# Reading a minibinder's interface with a SEC-C domain-containing protein

A tryptophan, with its broad aromatic ring, sits on a helix in the site we are studying, in the company of leucines, other aromatic residues and several arginines. Our target is a bacterial SEC-C domain-containing protein, or possibly one domain of it.

Target: MNRNGKKDNIWLLHQGLQELARHRPDKALVILREAVETIPPACNDELSRALYWLSVTLLRLDKRDLAIKSLSSAQKLRRRGFARQLYLRTINEYGMPRQPTPELDDFYAFMNIQMAAYLVKKPMKKFSSYTERETVLKILMDTWKQINIQGLLLNSECSEKLMIFRKIKPSFPEFGFSSPNRRSTVLPFASANSVNPTQRCPCGSGLPYSQCCGRVKSVTEL

Starting minibinder, 86 residues: SDDLRDFLREEFGDSFLDDIKKFLENGPDDKDVLRRIAAALARSSGSYEEAEEEVEDFTGDEVLEIIMDRFGVTPESLLVVAYSDD

Folding the sequences together gives this model.
Amino acid sequence: MNRNGKKDNIWLLHQGLQELARHRPDKALVILREAVETIPPACNDELSRALYWLSVTLLRLDKRDLAIKSLSSAQKLRRRGFARQLYLRTINEYGMPRQPTPELDDFYAFMNIQMAAYLVKKPMKKFSSYTERETVLKILMDTWKQINIQGLLLNSECSEKLMIFRKIKPSFPEFGFSSPNRRSTVLPFASANSVNPTQRCPCGSGLPYSQCCGRVKSVTEL
Amino acid sequence: SDDLRDFLREEFGDSFLDDIKKFLENGPDDKDVLRRIAAALARSSGSYEEAEEEVEDFTGDEVLEIIMDRFGVTPESLLVVAYSDD
């Protein structure tokens, strides 16, 4: 249709913003995904803006984990601007969606670290059954209770809590696959152990590693 | 936000709202849009000639921060104001 690719991207962004302003985030999502897919990867500023508005749309749809994923990408493309500001307002110290209390921040970081470590061993990166899922969740909930009963998180900084969450090795029963529990001891974010979580991220974003490339990813992102 | 839209239209005119729309779509890349927005904001603060010199130094991030601070808005809430005529 349009002989100028920039005009096509600008038109899609404009249409998406119109739907968002009219309180139609479900329609805006379809349009803004197309805008992101159409923008050339080298067009950092345009791509960062489209990813920003995509993330706003996802937040309005209560898809906070996906919004954080989009914002993380956008703020890496441009260190200043809408995406960086929204990212910092939206995340906690783990680079995850901020929760109403610090205890919930810690809980979701723990749960997602441990679930990711378990699921990385699965052929499809998914639970094979409802029973498997519920058993794993129960074991992780019991482990979380023991962390709190033993006071392991008291007076701890984010980096110390991450170390605890990553080093804990719950025992999981076999669920009909030959994966030994030793794979559950493999850190799900292998690169995280090579970089101090409080140091500036090597990608050049200027953020602490734990809030950028080393952020805790939700299992829904995987 | 209806009250903010009416205030902005009355104080700055319809062209300001169009420039805000372009700013939200294009971000900090359109220096002419940035210059016009910053100049309008400076005129409302009372020094026309100093405002023109200061406008040429502002980045898109600085313009955004001025807007958010002065009007108590975010880009997300400003979107509704700028596009409400559609």

Every structure and binding change here is a computational prediction rather than an observation. Each step makes swaps in the current lead, the best binder so far.

## Step 1: Y83->L

On binder helix 6, Y83 rests against target H14, L17, Q18 and A21. Can leucine do the same job?

Prediction: The modelled interaction gets much weaker, and Y83 stays. No reliable bound arrangement emerges; perhaps leucine is too small to cover the surface the ring spans.

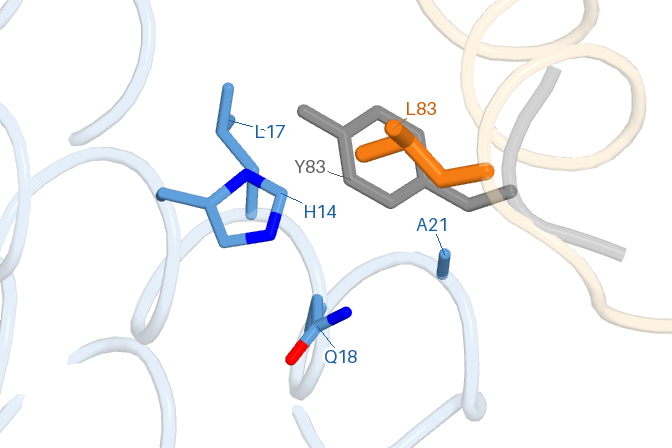
Y83->L, with the old side chain gray, the new one orange, and target H14, L17, Q18 and A21 blue. Each close-up shows one of several predicted models, with close polar atoms joined by dashes; some don't hold up in repeat predictions, and the text doesn't count them.

## Step 2: E25->L

E25, on binder helix 2, hydrogen-bonds to target H14 and makes a backbone hydrogen bond with R49. What happens when it turns hydrophobic?

Prediction: The swap is expected to help, and it joins the current lead. L25 keeps the backbone bond and nestles against target L13, H14 and L17, while binder E76 gains contact with target Y52 and L86. Covering those leucines near H14 plausibly outweighs the lost hydrogen bond.

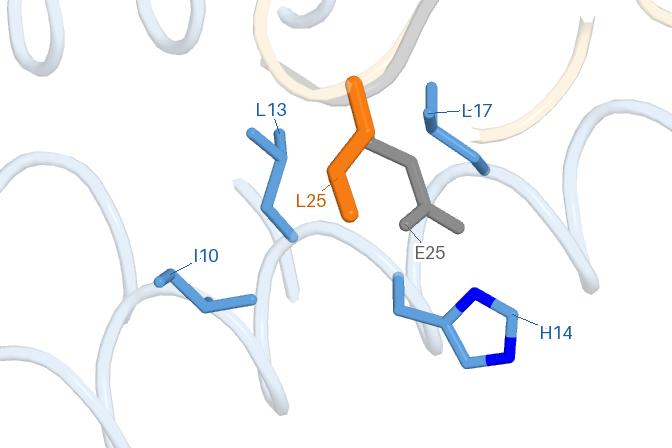
E25->L beside target I10, L13, H14 and L17.

## Step 3: L64->V and E76->N

L64 on binder helix 5 touches target F82. E76 on helix 6 contacts target Y52, V56, R60 and L86 and forms a salt bridge with R89. How do shorter side chains fare?

Prediction: The pair comes out far behind and is dropped. With no dependable model of the complex, lost reach and lost charge both remain possible causes.

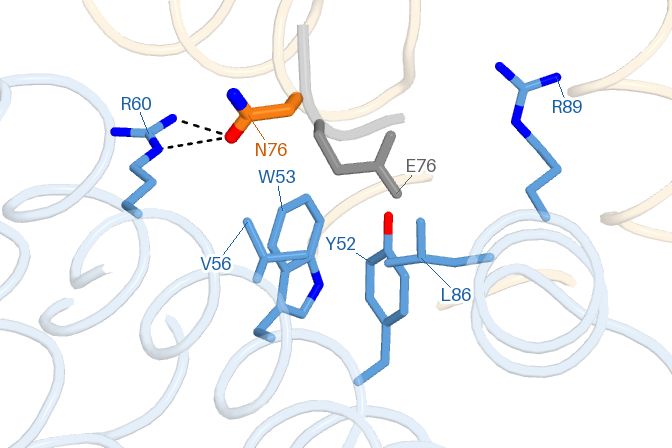
E76->N among target Y52, W53, V56, R60, L86 and R89.

## Step 4: F23->L and M68->E

F23 on binder helix 2 leans on target F82, while M68 on helix 5 grazes target Q85. What if we remove a ring and add an acid?

Prediction: Together they are predicted to diminish binding, so neither is kept. E68 pairs with target R89, but binder positions 23 and 24 lose F82. That lost packing may cost more than the salt bridge returns.

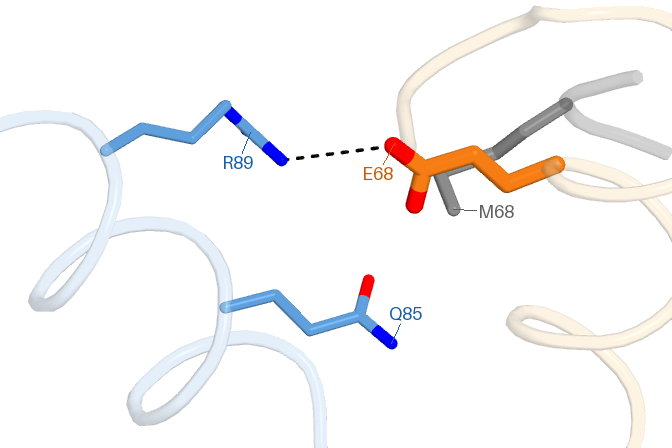
M68->E near target Q85 and R89.

## Step 5: M68->D and D69->E

Binder M68 only brushes target Q85, and its neighbour D69 has no stable partner. What do aspartate and glutamate make of these positions?

Prediction: The modelled interaction gets much stronger, and both swaps enter the current lead. D68 lies against target Q85 and bridges to R89; E69 skims Q85. Binder D61 and E65 also gain salt bridges, to target R78 and R80 respectively. An acidic helix face seems to suit these arginines, although neither swap can be credited alone.

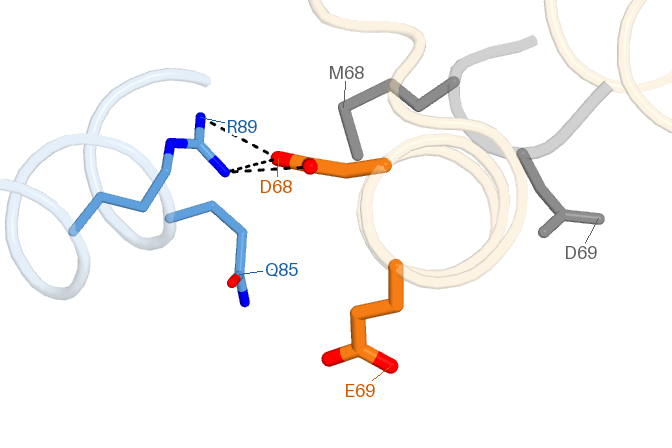
M68->D and D69->E with target Q85 and R89.

## Step 6: S77->D

S77 on binder helix 6 makes no lasting target contact. Does another acid matter here?

Prediction: Expected binding is essentially unchanged, and serine stays. Binder E69 gains a hydrogen bond to target Q85, but D77 finds no partner, which probably explains the indifference.

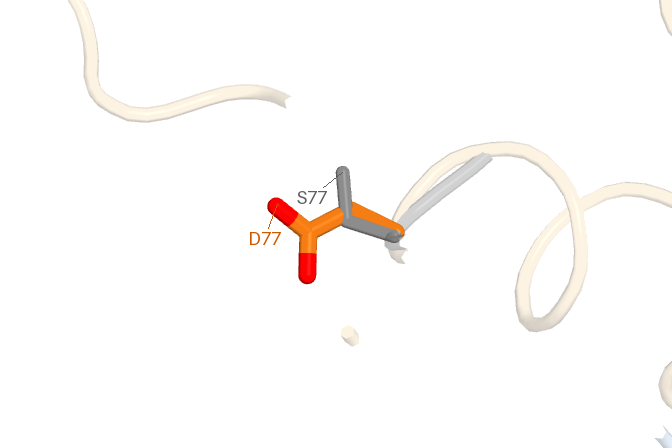
S77->D, with no target residue close enough to draw.

## Step 7: P75->F

P75 on binder helix 6 sits against target Y52, W53 and F82. How does this aromatic cluster receive another ring?

Prediction: The swap is expected to hurt badly and is set aside. F75 touches the same residues, but contacts shift elsewhere: binder D29 gains target R80, while binder N26 loses its backbone bond to R49 and binder D61 its bridge to R78. The larger ring may nudge the binder out of position.

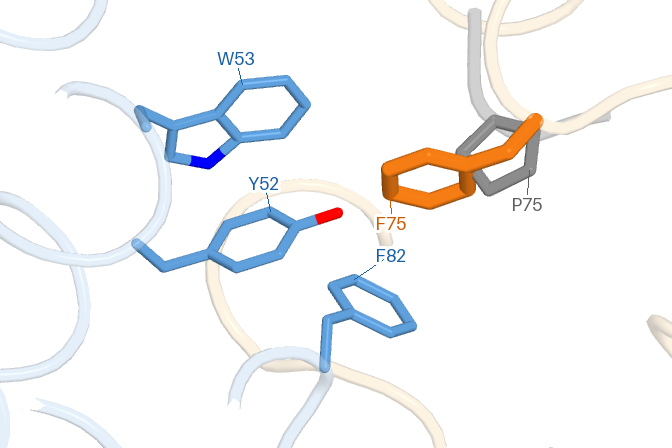
P75->F with target Y52, W53 and F82, the old binder laid onto the new pose.

## Step 8: L24->F

L24 on binder helix 2 presses against target W53. Would phenylalanine suit that tryptophan?

Prediction: Computed binding falls sharply, so L24 remains. F24 still meets W53, but the binder's nearby loop loses contacts, P28 with target F82 and D29 with target R78. Extra bulk may displace that loop.

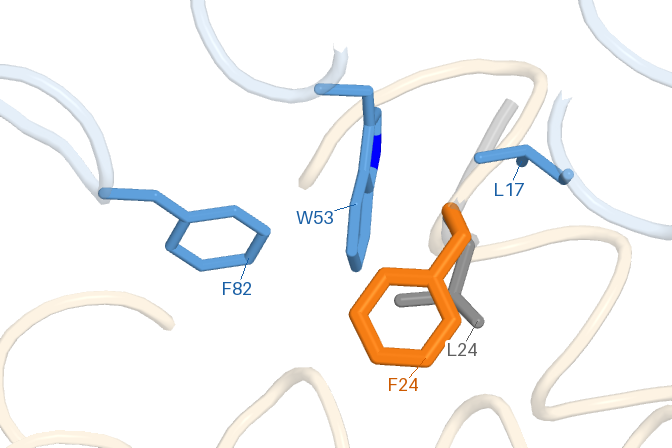
L24->F beside target L17, W53 and F82.

## Step 9: D29->P and L79->R

Binder loop residue D29 bridges to target R78 while lying near the like-charged D45. L79 on binder helix 6 contacts target L17, L20 and W53. What do proline and arginine bring?

Prediction: This variant lands far behind the current lead and is discarded. It has no trustworthy placement. A charge on a hydrophobic patch is a likely problem, though proline also removes an acid and constrains the loop.

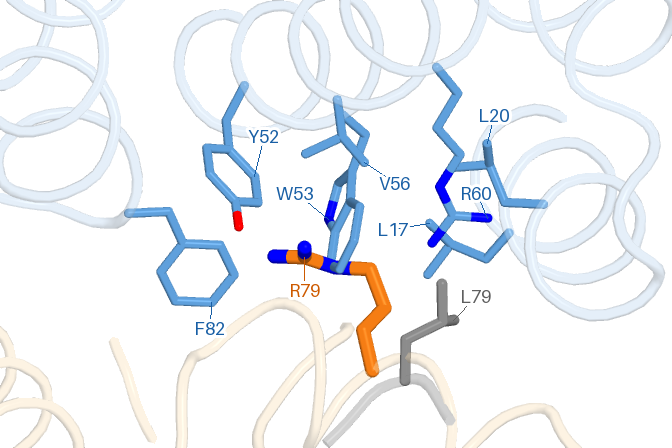
L79->R laid onto the earlier design's pose, with target L17, L20, Y52, W53, V56, R60 and F82.

## Step 10: D29->N and P75->F

Binder D29 faces both target R78 and D45, and binder P75 meets the aromatic cluster. What if we neutralize the first and enlarge the second?

Prediction: The combination is predicted to diminish binding greatly, and we keep neither. N29 has no steady partner, F75 retains its aromatic neighbours, and binder N26 again loses its bond to target R49. P75->F hurt on its own, so we cannot judge asparagine separately.

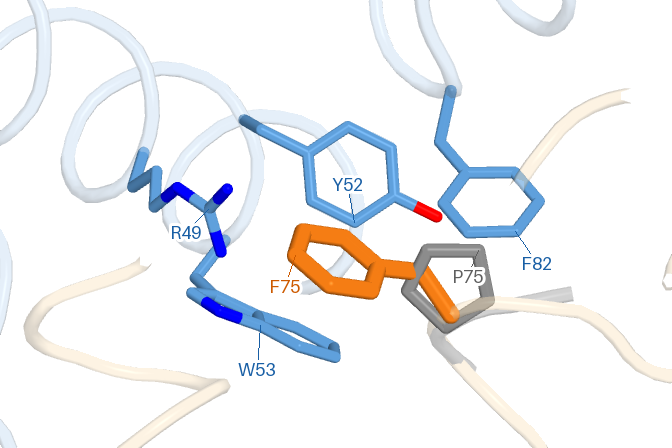
P75->F among target R49, Y52, W53 and F82.

## Step 11: L24->R and E65->D

Binder L24 touches target W53, while E65 on helix 5 bridges to target R80 and rests on Q85. How do a positive charge and a shorter acid compare?

Prediction: Modelled binding is far weaker, and the current lead stands. No convincing complex forms. Arginine may fit poorly against W53, or aspartate may fall short of R80.

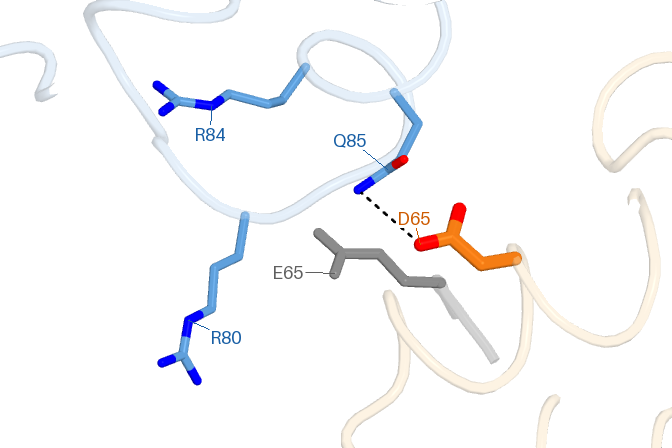
E65->D near target R80, R84 and Q85.

## Step 12: L64->R and D86->L

Binder L64 lies on target F82, and the binder's terminal D86 lightly touches target Q18 and R22. What follows if one gains a charge and the other loses one?

Prediction: The swaps are expected to hurt considerably and are left out. R64 contacts target G81 and F82 and hydrogen-bonds to Q85; binder L86 meets target Q18. However, binder D61 and E65 lose their salt bridges, perhaps because R64 brings positive charge to an arginine-rich surface.

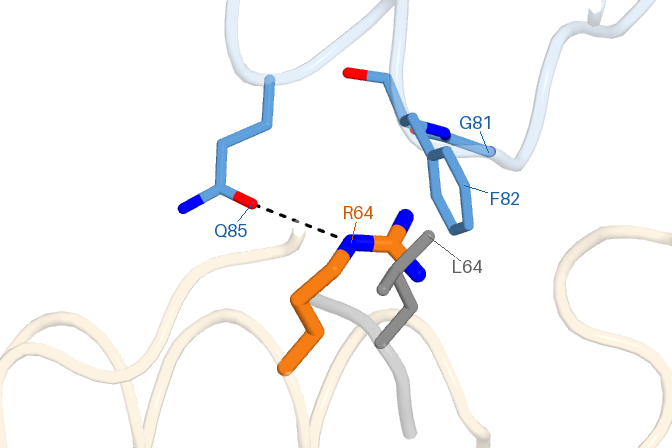
L64->R with target G81, F82 and Q85.

## Step 13: L24->E and E69->H

Binder L24 contacts target W53, and binder E69 just reaches target Q85. Can glutamate and histidine take their places?

Prediction: They come out well behind, by a large margin, and neither carries forward. The binder's placement is too uncertain for contacts to explain this, though stripping water from an acid beside W53 would be costly.

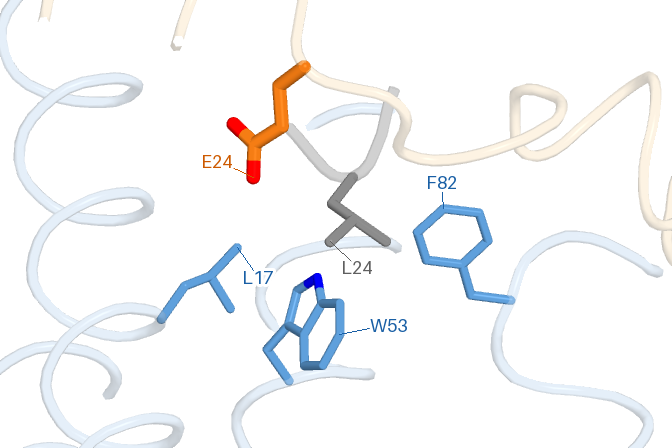
L24->E laid onto the earlier design's pose, with target L17, W53 and F82.

## Step 14: E62->K

E62 on binder helix 5 makes only glancing contact with target R80. Does its charge count?

Prediction: The modelled interaction weakens greatly, so glutamate stays. K62 has no stable contact. Binder E76 gains bonds to target Y52 and R89, but binder D61 and E65 lose their bridges to R78 and R80. The overall charge of this helix face probably matters.

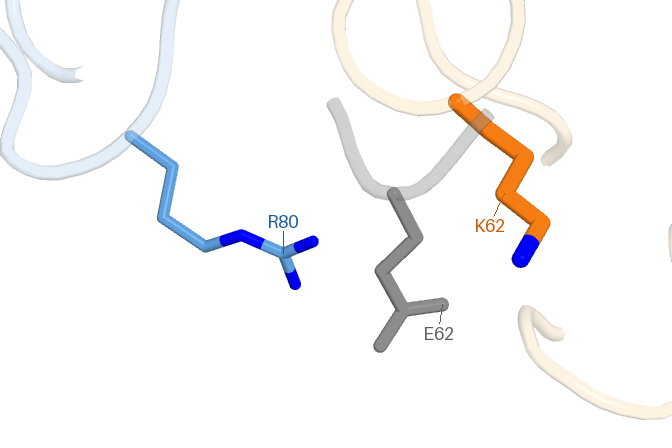
E62->K near target R80.

## Step 15: L24->M and L79->W

Both binder leucines touch target W53, and L79 also meets target L17 and L20. What happens with a longer chain and a bigger ring?

Prediction: A large loss of binding is expected, and both leucines stay. M24 adds a backbone hydrogen bond with W53, and W79 also reaches target A21 and R60. Yet binder P75 loses target Y52 and W53, suggesting crowding.

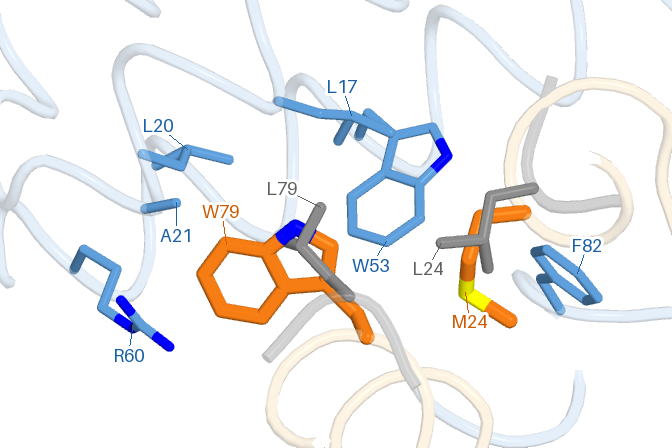
L79->W and L24->M with target L17, L20, A21, W53, R60 and F82.

## The resulting design

The best design carries E25->L, M68->D and D69->E, and comes out far ahead of the start in the prediction, with a confidently modelled interface.

Final sequence: SDDLRDFLREEFGDSFLDDIKKFLLNGPDDKDVLRRIAAALARSSGSYEEAEEEVEDFTGDEVLEIIDERFGVTPESLLVVAYSDD

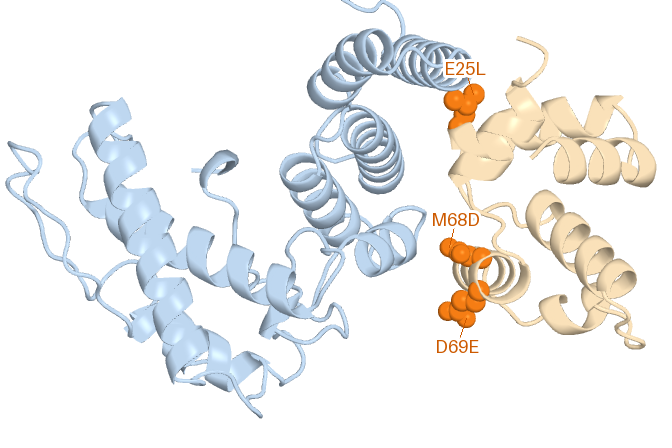
The whole final complex, target pale blue and binder pale orange, with side chains that differ from the start as orange spheres.

## What does this target want?

The predictions favor closely fitted hydrophobic side chains around target W53 and F82, supplied by binder F23, L24, L64, P75 and L79. Along the target helix bearing H14, they favor leucine at binder position 25 and tyrosine at 83.

They also favor acids facing the arginines: binder D29 and D61 toward target R78, E65 toward R80, D68 toward R89, and E76 toward R60.

They argue against phenylalanine at binder positions 24 or 75, leucine at 83, and lysine at 62. Charges at 24, 64 or 79 and extra bulk at 79 look unfavorable too, although that evidence comes only from paired swaps.